A tryptophan on a loop of Tll1059, a cyanobacterial protein, sits beside a stretch of greasy side chains flanked by charged ones. Our 77-residue helical minibinder lays its fourth helix across this site.

Target: MVSSPSPLTSTDLNALAERIRMAAAQANGNVHDLLALLRLLEQLHREICDNQFQAALPTNRQALYKLLRDIETNGGWPYIPRKRLESFLGLVQEASDPHER

Starting binder: GLREFLRRIEEAESDKEAVRIGKEFGSESKDEELERLRRELSEEEYREAEEELRKIYAAAYIIGLWEIKQEEEERNQ

Co-folded model of the target and the binder:
């Protein structure tokens, strides 16, 4: 049986964080296990950004502006390394508008 | 800063202009500019500039995701 998904709560996020901290502790002293965990976290962050988060973005600019203002007021900007942003913007430029020559 | 960036996005005349502003702010190498100014800024000023730059990068990324969404929906129309 599938019901409507419930909202994520701060309690839910804290439980996820605890599970991740426990996994890191279980890997104690094992650099390969710790590296695998770091790679998984980076992969999941990118996947969520590029899929679920992108799909949930509002469709018009006014709604987008309201979202950006809400984040500015309440905090919670996702962390994006500069090199990831630069690569991303290069790909978006090639896909969206090649005729600006 | 961030508030001026967001104001320019809000005041843009078109969706295409808003995307251009986001790409402009996100593609500049402001990390290098901030490092060049390191010896001229107080520790507090540097920390505040670094945090603001991180937020600008995040906002530019979100605008880029939004552009992809707009193109995808336009193609499905």
């Amino acid at each position: 049986m599938v019901s409507s998904p419930s909202p994520l709560t701060s309690t839910d996020l804290n439980a996820l964080a605890e599970r991740i901290r426990m996994a890191a502790a279980q890997a104690n002293g094992n650099v390969h296990d710790l590296l695998a965990l770091l790679r998984l976290l980076e992969q999941l962050h990118r996947e969520i950004c590029d899929n679920q988060f992108q799909a949930a973005l509002p469709t018009n600019r006014q709604a987008l502006y309201k979202l950006l203002r809400d984040i500015e007021t309440n905090g919670g900007w996702p962390y994006i390394p500069r090199k990831r942003l630069e690569s991303f913007l290069g790909l978006v430029q090639e896909a969206s508008d090649p005729h600006e020559r | 800063g961030l508030r001026e960036f967001l104001r320019r996005i809000e005041e843009a005349e078109s969706d295409k202009e808003a995307v251009r502003i986001g790409k402009e702010f996100g593609s500049e190498s402001k990390d290098e500019e901030l490092e060049r100014l390191r010896r001229e800024l107080s520790e507090e000023e540097y920390r505040e500039a670094e945090e603001e730059l991180r937020k600008i990068y995040a906002a530019a990324y979100i605008i880029g995701l939004w552009e992809i969404k707009q193109e995808e929906e336009e193609r499905n129309q």

Every structure and binding effect here is inferred by computation, not observed in an experiment. Each step makes one or more swaps in the baseline, the best binder so far.

## Step 1: D15E+K23S

In helix 2, the binder's D15 forms a salt bridge with target R61, while K23 grazes target L89, V92 and Q93. Would you expect D15E+K23S to help engagement?

Prediction: No, engagement seems about the same, so the baseline stays.

E15 keeps its charge but loses the bridge, and S23 makes only glancing contact. New packing elsewhere, including binder V19 on target V92, may offset the loss.

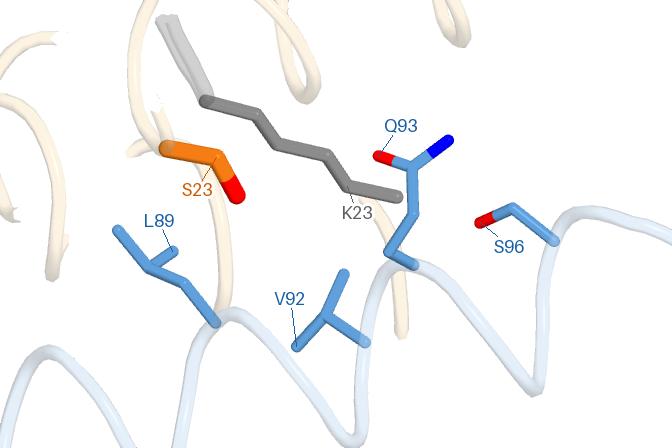
K23S near target L89, V92 and Q93, with the old side chain gray, the new one orange and target residues blue. Only one of the repeated predictions is pictured each time, with dashes for its possible hydrogen bonds; the text follows the consensus of the predictions, so the two can differ.

## Step 2: K23T

The binder's K23 only skims the target around V92. How does K23T alone fare?

Prediction: It fares better and becomes the baseline.

T23 packs against target V92. Threonine's short, branched side chain probably suits that greasy neighbor better than a long, charged lysine.

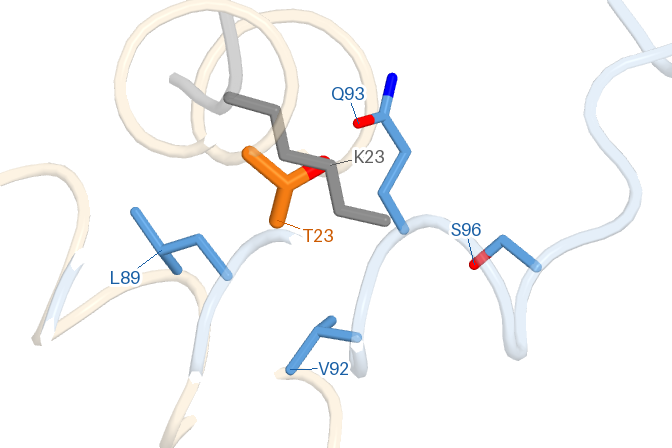
K23T beside target L89, V92 and Q93.

## Step 3: S29Q+Y61M+K69R

The binder's S29, in helix 3, brushes target R82 and E86. In helix 4, Y61 nestles among target C49, P78, I80, L85 and F88 and hydrogen-bonds to D50, while K69 hydrogen-bonds to the backbone of target A55 and L57. Is S29Q+Y61M+K69R bad news?

Prediction: Yes, binding suffers, and the swaps are dropped.

The variant has no reliable modelled position on the target. Losing tyrosine's ring and hydroxyl is a plausible cause, but the swaps can't be separated.

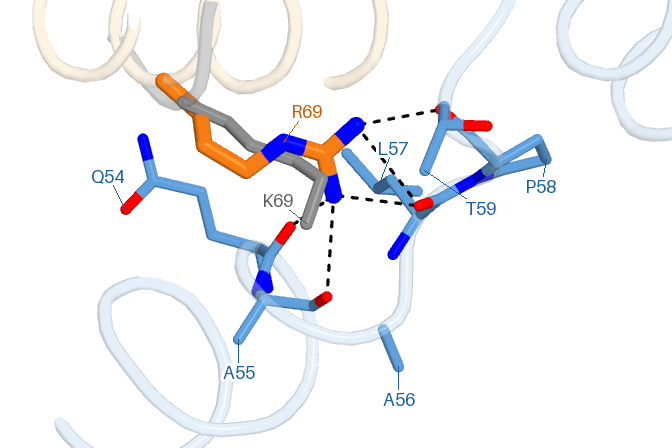
K69R beside target residues Q54 through T59.

## Step 4: W66K

In helix 4, the binder's W66 rests against target L57, N60, R61 and L64 and hydrogen-bonds to the backbone of P58. Does W66K strengthen the hold?

Prediction: No, binding gets much weaker, and tryptophan stays.

No dependable complex emerges. Lysine likely can't replace the broad ring, and it brings positive charge near target R61.

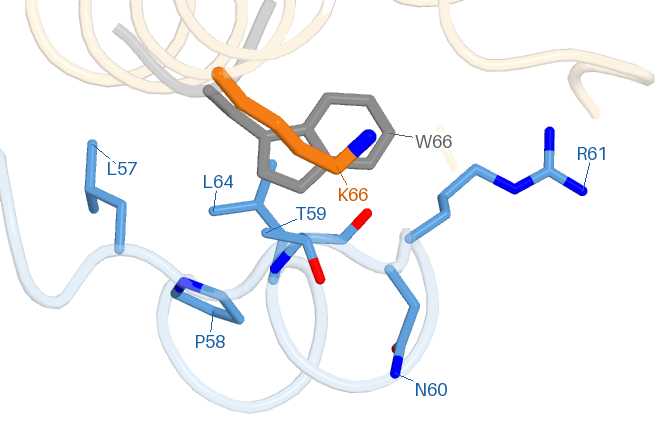
W66K among target L57, P58, N60, R61 and L64.

## Step 5: A58G+W66F

The binder's A58, also in helix 4, leans on target W77, and W66 lies along the target's L57–N60 loop. Which binds more tightly, A58G+W66F or the baseline?

Prediction: The variant, so both swaps carry forward.

G58 hardly reaches the target. F66 gives up the hydrogen bond but packs against target P58, T59, N60 and L64. An aromatic ring may be enough here, though either swap could supply the gain.

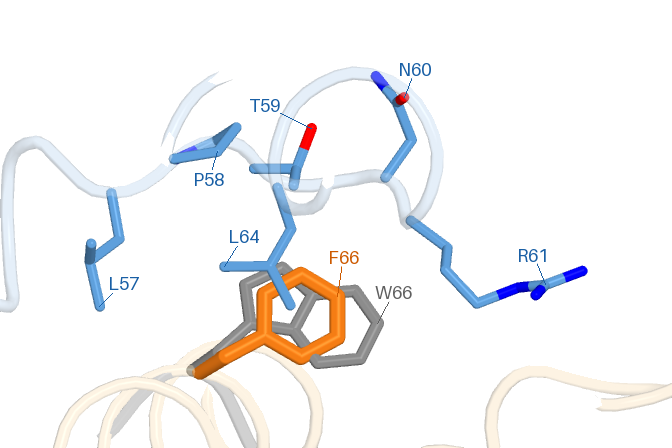
W66F beside target P58, T59, N60 and L64.

## Step 6: E28F+Y61L

The binder's E28, in helix 3, skims target E86, while Y61 fills its greasy pocket and bonds to target D50. Should E28F+Y61L help engagement?

Prediction: No, it should hinder it badly, so neither swap stays.

F28 finds no lasting partner. L61 keeps most of the packing but loses target L85 and the D50 bond, hinting that grease alone is insufficient.

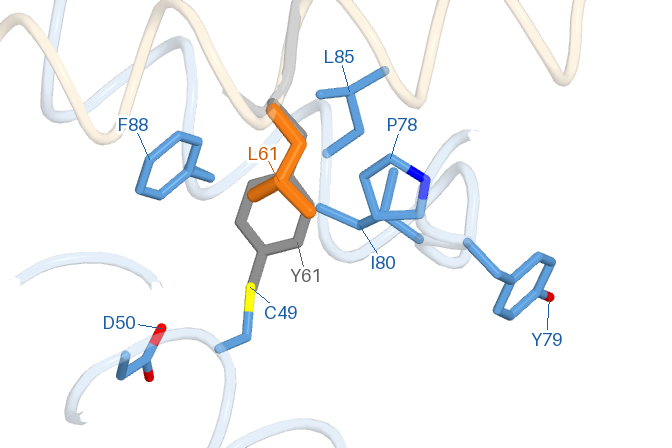
Y61L among target C49, D50, I80, L85 and F88.

## Step 7: E10R+D15K

The binder's E10, in helix 1, hydrogen-bonds to target Y65 and pairs with target R69. Binder D15 pairs with target R61. How does E10R+D15K compare?

Prediction: It fares far worse and is discarded.

Both salt bridges vanish. R10 sits close to the target's equally positive R69, and K15 scarcely meets R61. These target arginines apparently favor acidic partners.

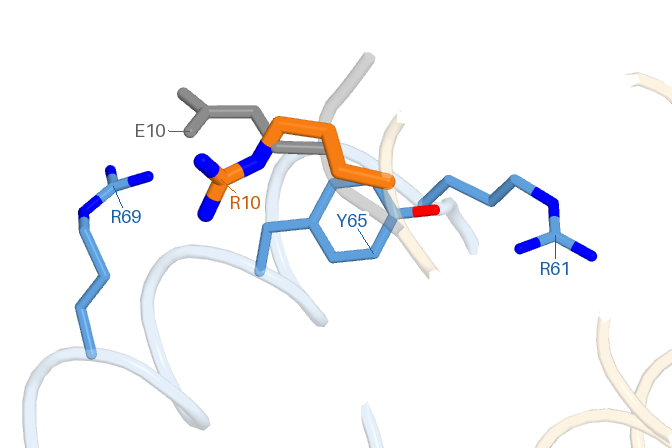
E10R near target R61, Y65 and R69.

## Step 8: G26A+R54E+K69R

The binder's G26, in helix 2, grazes target L85, E86 and L89. In helix 4, R54 brushes target Y79, and K69 bonds to the backbone of target A55 and L57. Is G26A+R54E+K69R bad news?

Prediction: No, good news: binding improves, and all three swaps stay.

A26 packs against target L85 and E86, and its backbone bonds to R82. E54 remains peripheral. The binder's new R69 bonds to the backbone of target Q54, A55, L57 and P58, where a helix ends. Arginine's forked tip suits such exposed carbonyls, although the credit can't be divided. Its appearance in step 3 shows that a swap's company matters.

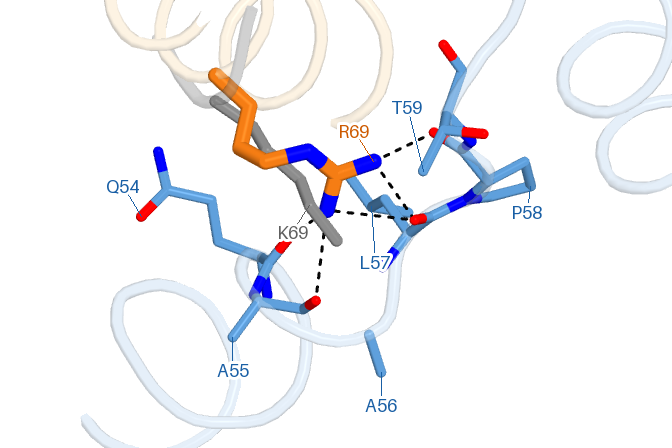
K69R alongside target Q54, A55, L57 and P58.

## Step 9: K16S+K55R+A59R

In helix 2, the binder's K16 bonds to target S96 and forms a salt bridge with D97. In helix 4, K55 and A59 rest on target W77. Does K16S+K55R+A59R strengthen the hold?

Prediction: No, binding weakens sharply, and the baseline stands.

S16 loses its partners. R55 gains a bridge to target E72 and R59 reaches target L68, but binder L2, R3 and L6 lose contacts with W77, E72 and L68, respectively. The arginines may be crowding out helix 1.

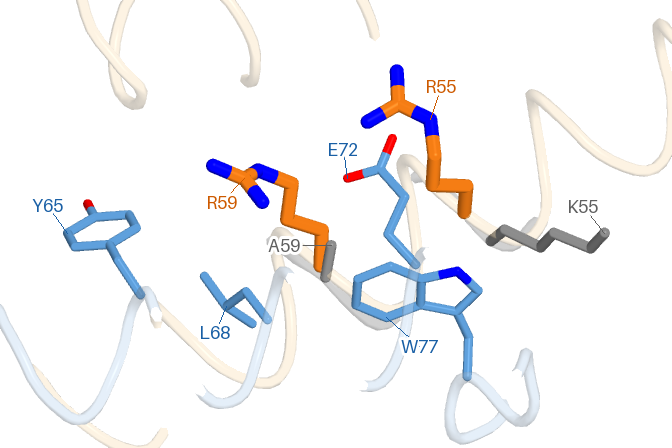
K55R and A59R near target L68, E72 and W77.

## Step 10: E45A

The binder's E45, in helix 4, has no lasting contact with the target. Which binds more tightly, E45A or the baseline?

Prediction: The baseline, which keeps its glutamate.

A45 makes no stable contact either, so the interface offers no explanation.

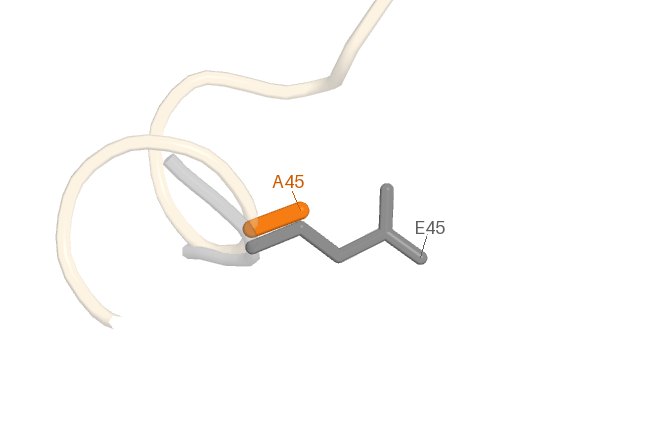
E45A, with no target residue close enough to draw.

## Step 11: G22A+E71I

The binder's G22, in helix 2, grazes target L89, and E71, late in helix 4, rests on target S96. Would you expect G22A+E71I to help?

Prediction: Yes, it should help, and both swaps join the baseline.

A22 still only grazes L89, while I71 covers target A95 as well as S96. Added nonpolar packing could explain the gain, as could alanine steadying helix 2.

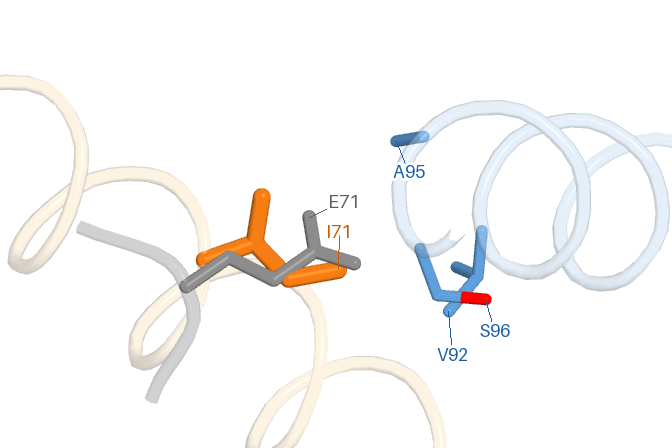
G22A's companion swap, E71I, beside target V92, A95 and S96.

## Step 12: I63R

In helix 4, the binder's I63 packs against target L68. How does I63R fare?

Prediction: Much worse, so isoleucine stays.

R63 loses L68 and merely brushes target L64 and Y65. A charged side chain is probably a poor match for this hydrophobic patch.

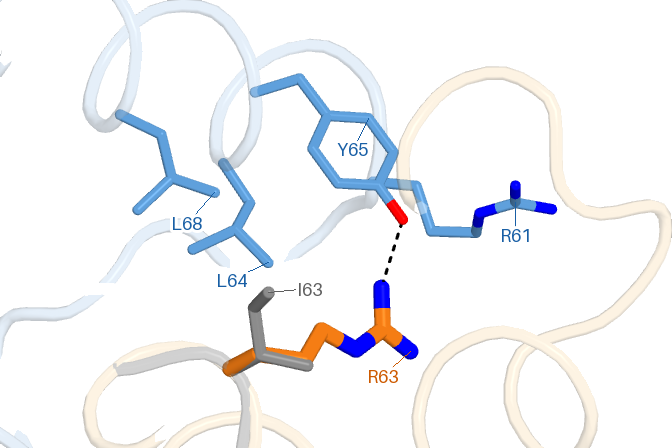
I63R near target L64, Y65 and L68.

## Step 13: Y61E+R69K

The binder's Y61 occupies the pocket by target D50, and its R69 grips the target backbone from Q54 to P58. Is Y61E+R69K bad news?

Prediction: Yes, binding suffers heavily, and both swaps are dropped.

The binder finds no convincing placement. Earlier baselines managed with K69, so suspicion falls mainly on glutamate, which would put a charge in a greasy pocket beside another acid.

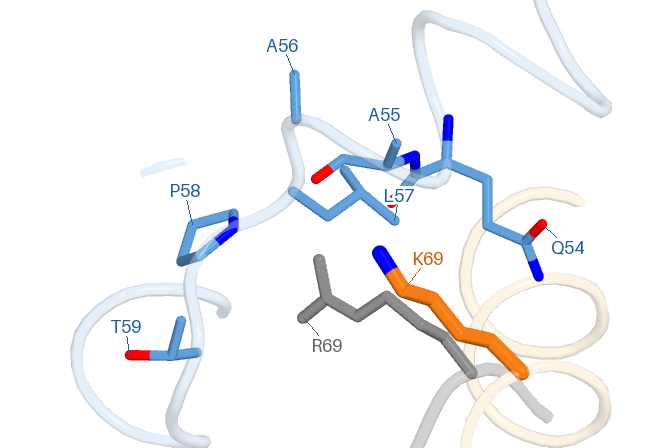
R69K, laid onto the earlier design's pose, beside target Q54 through T59.

## Step 14: S27H+F66Y+R69Q

The binder's loop residue S27 skims target R82 and E86. F66 packs against target T59, N60, R61 and L64, and binder R69 holds the nearby target backbone. Does S27H+F66Y+R69Q strengthen the hold?

Prediction: No, binding gets weaker, so the baseline stays.

H27 only brushes target E86. Y66 adds a bond to the backbone of target R61, but Q69 keeps just the bond to Q54. That shrunken network may outweigh tyrosine's addition.

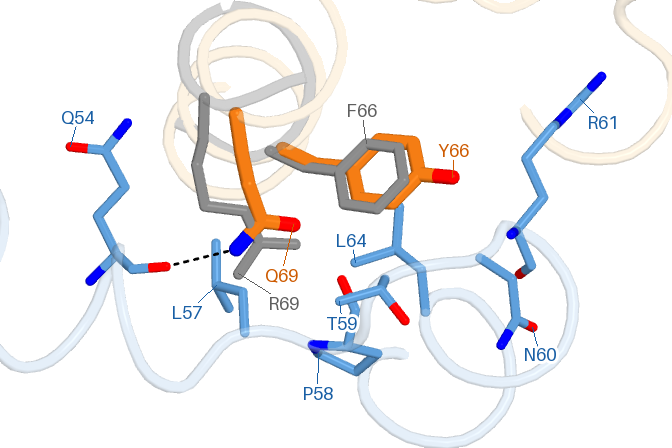
F66Y and R69Q with target Q54, L57, P58 and R61.

## Step 15: A59M+Y61M

The binder's A59 sits against target W77, and Y61 spans the pocket from target P78 to F88 and D50. Which binds more tightly, A59M+Y61M or the baseline?

Prediction: The baseline, by a wide margin, so it stays.

M59 gains target L68, but M61 loses F88 and the D50 bond. Methionine again looks a poor stand-in for tyrosine, though extra bulk at 59 may also hurt.

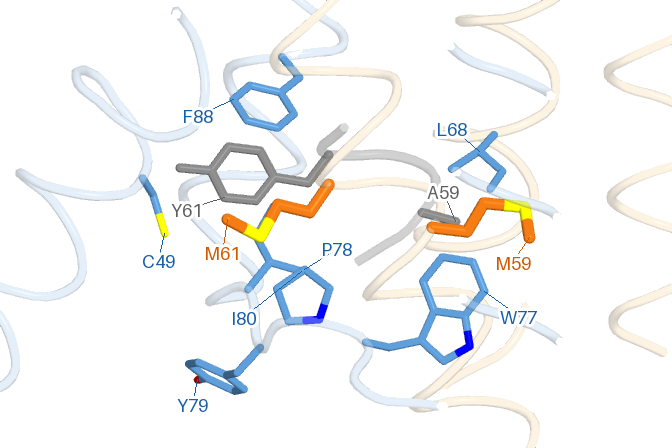
A59M and Y61M near target L68, W77, I80 and F88.

## Step 16: T23Y+Y61E+R75W

The binder's T23 now packs against target Q93, Y61 bonds to target D50, and R75, near the end of helix 4, grazes target A95. Should T23Y+Y61E+R75W help engagement?

Prediction: No, it should hinder it severely, and nothing carries forward.

The modelled placement is unreliable. Glutamate at 61 is again a likely culprit, leaving the two new aromatics hard to judge.

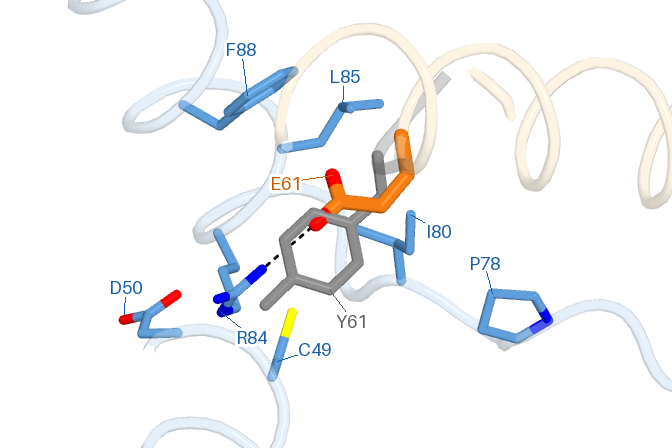
Y61E among target C49, D50, I80 and F88.

## Step 17: Y61I

The binder's Y61 packs against target C49, P78, I80 and F88, with its hydroxyl at D50. How does Y61I alone fare?

Prediction: Far worse, so tyrosine stays.

No trustworthy complex forms. This swap isolates the position, and suggests that even a hydrophobic replacement misses tyrosine's ring, its hydroxyl or both.

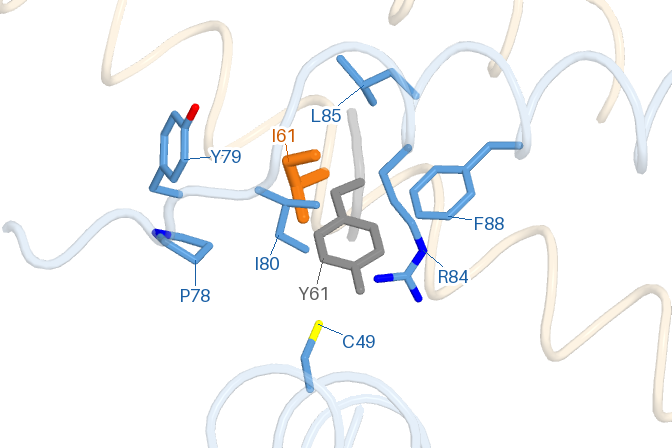
Y61I among target C49, P78, I80 and F88.

## What this target wants

The best design comes from step 11 and carries G22A+T23 in helix 2 among its changes; relative to the start, the full set is G22A+K23T+G26A+R54E+A58G+W66F+K69R+E71I. It is predicted to bind far better than the starting binder, with a confidently modelled interface.

Final binder: GLREFLRRIEEAESDKEAVRIATEFASESKDEELERLRRELSEEEYREAEEELEKIYGAAYIIGLFEIRQIEEERNQ

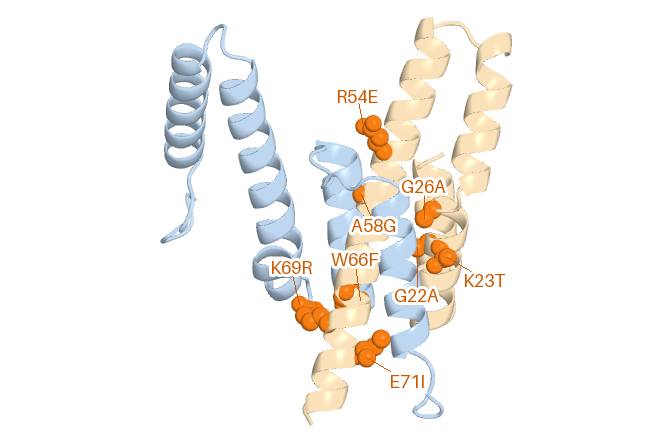
The final complex, with the target pale blue, the binder pale orange and side chains that differ from the start as orange spheres.

The predictions favor a largely hydrophobic face on binder helix 4. Tyrosine at 61 fills the pocket and reaches target D50, and every variant replacing it falls behind. Position 63 suits isoleucine against target L68, and 66 suits an aromatic ring, with phenylalanine in the best design. Binder I62, L65 and I68 complete this face but go untested.

Around it, the favored designs have arginine at 69 for the target's exposed backbone, isoleucine at 71, and compact residues at 22, 23, 26 and 59. They keep acids at 10 and 15, facing target R69 and R61. Of the retained swaps, only K23T is tested alone.

The predictions argue against positive charge at binder positions 63 and 66, against reversing the acidic pair, and, less directly, against bulk at 59 beside target W77.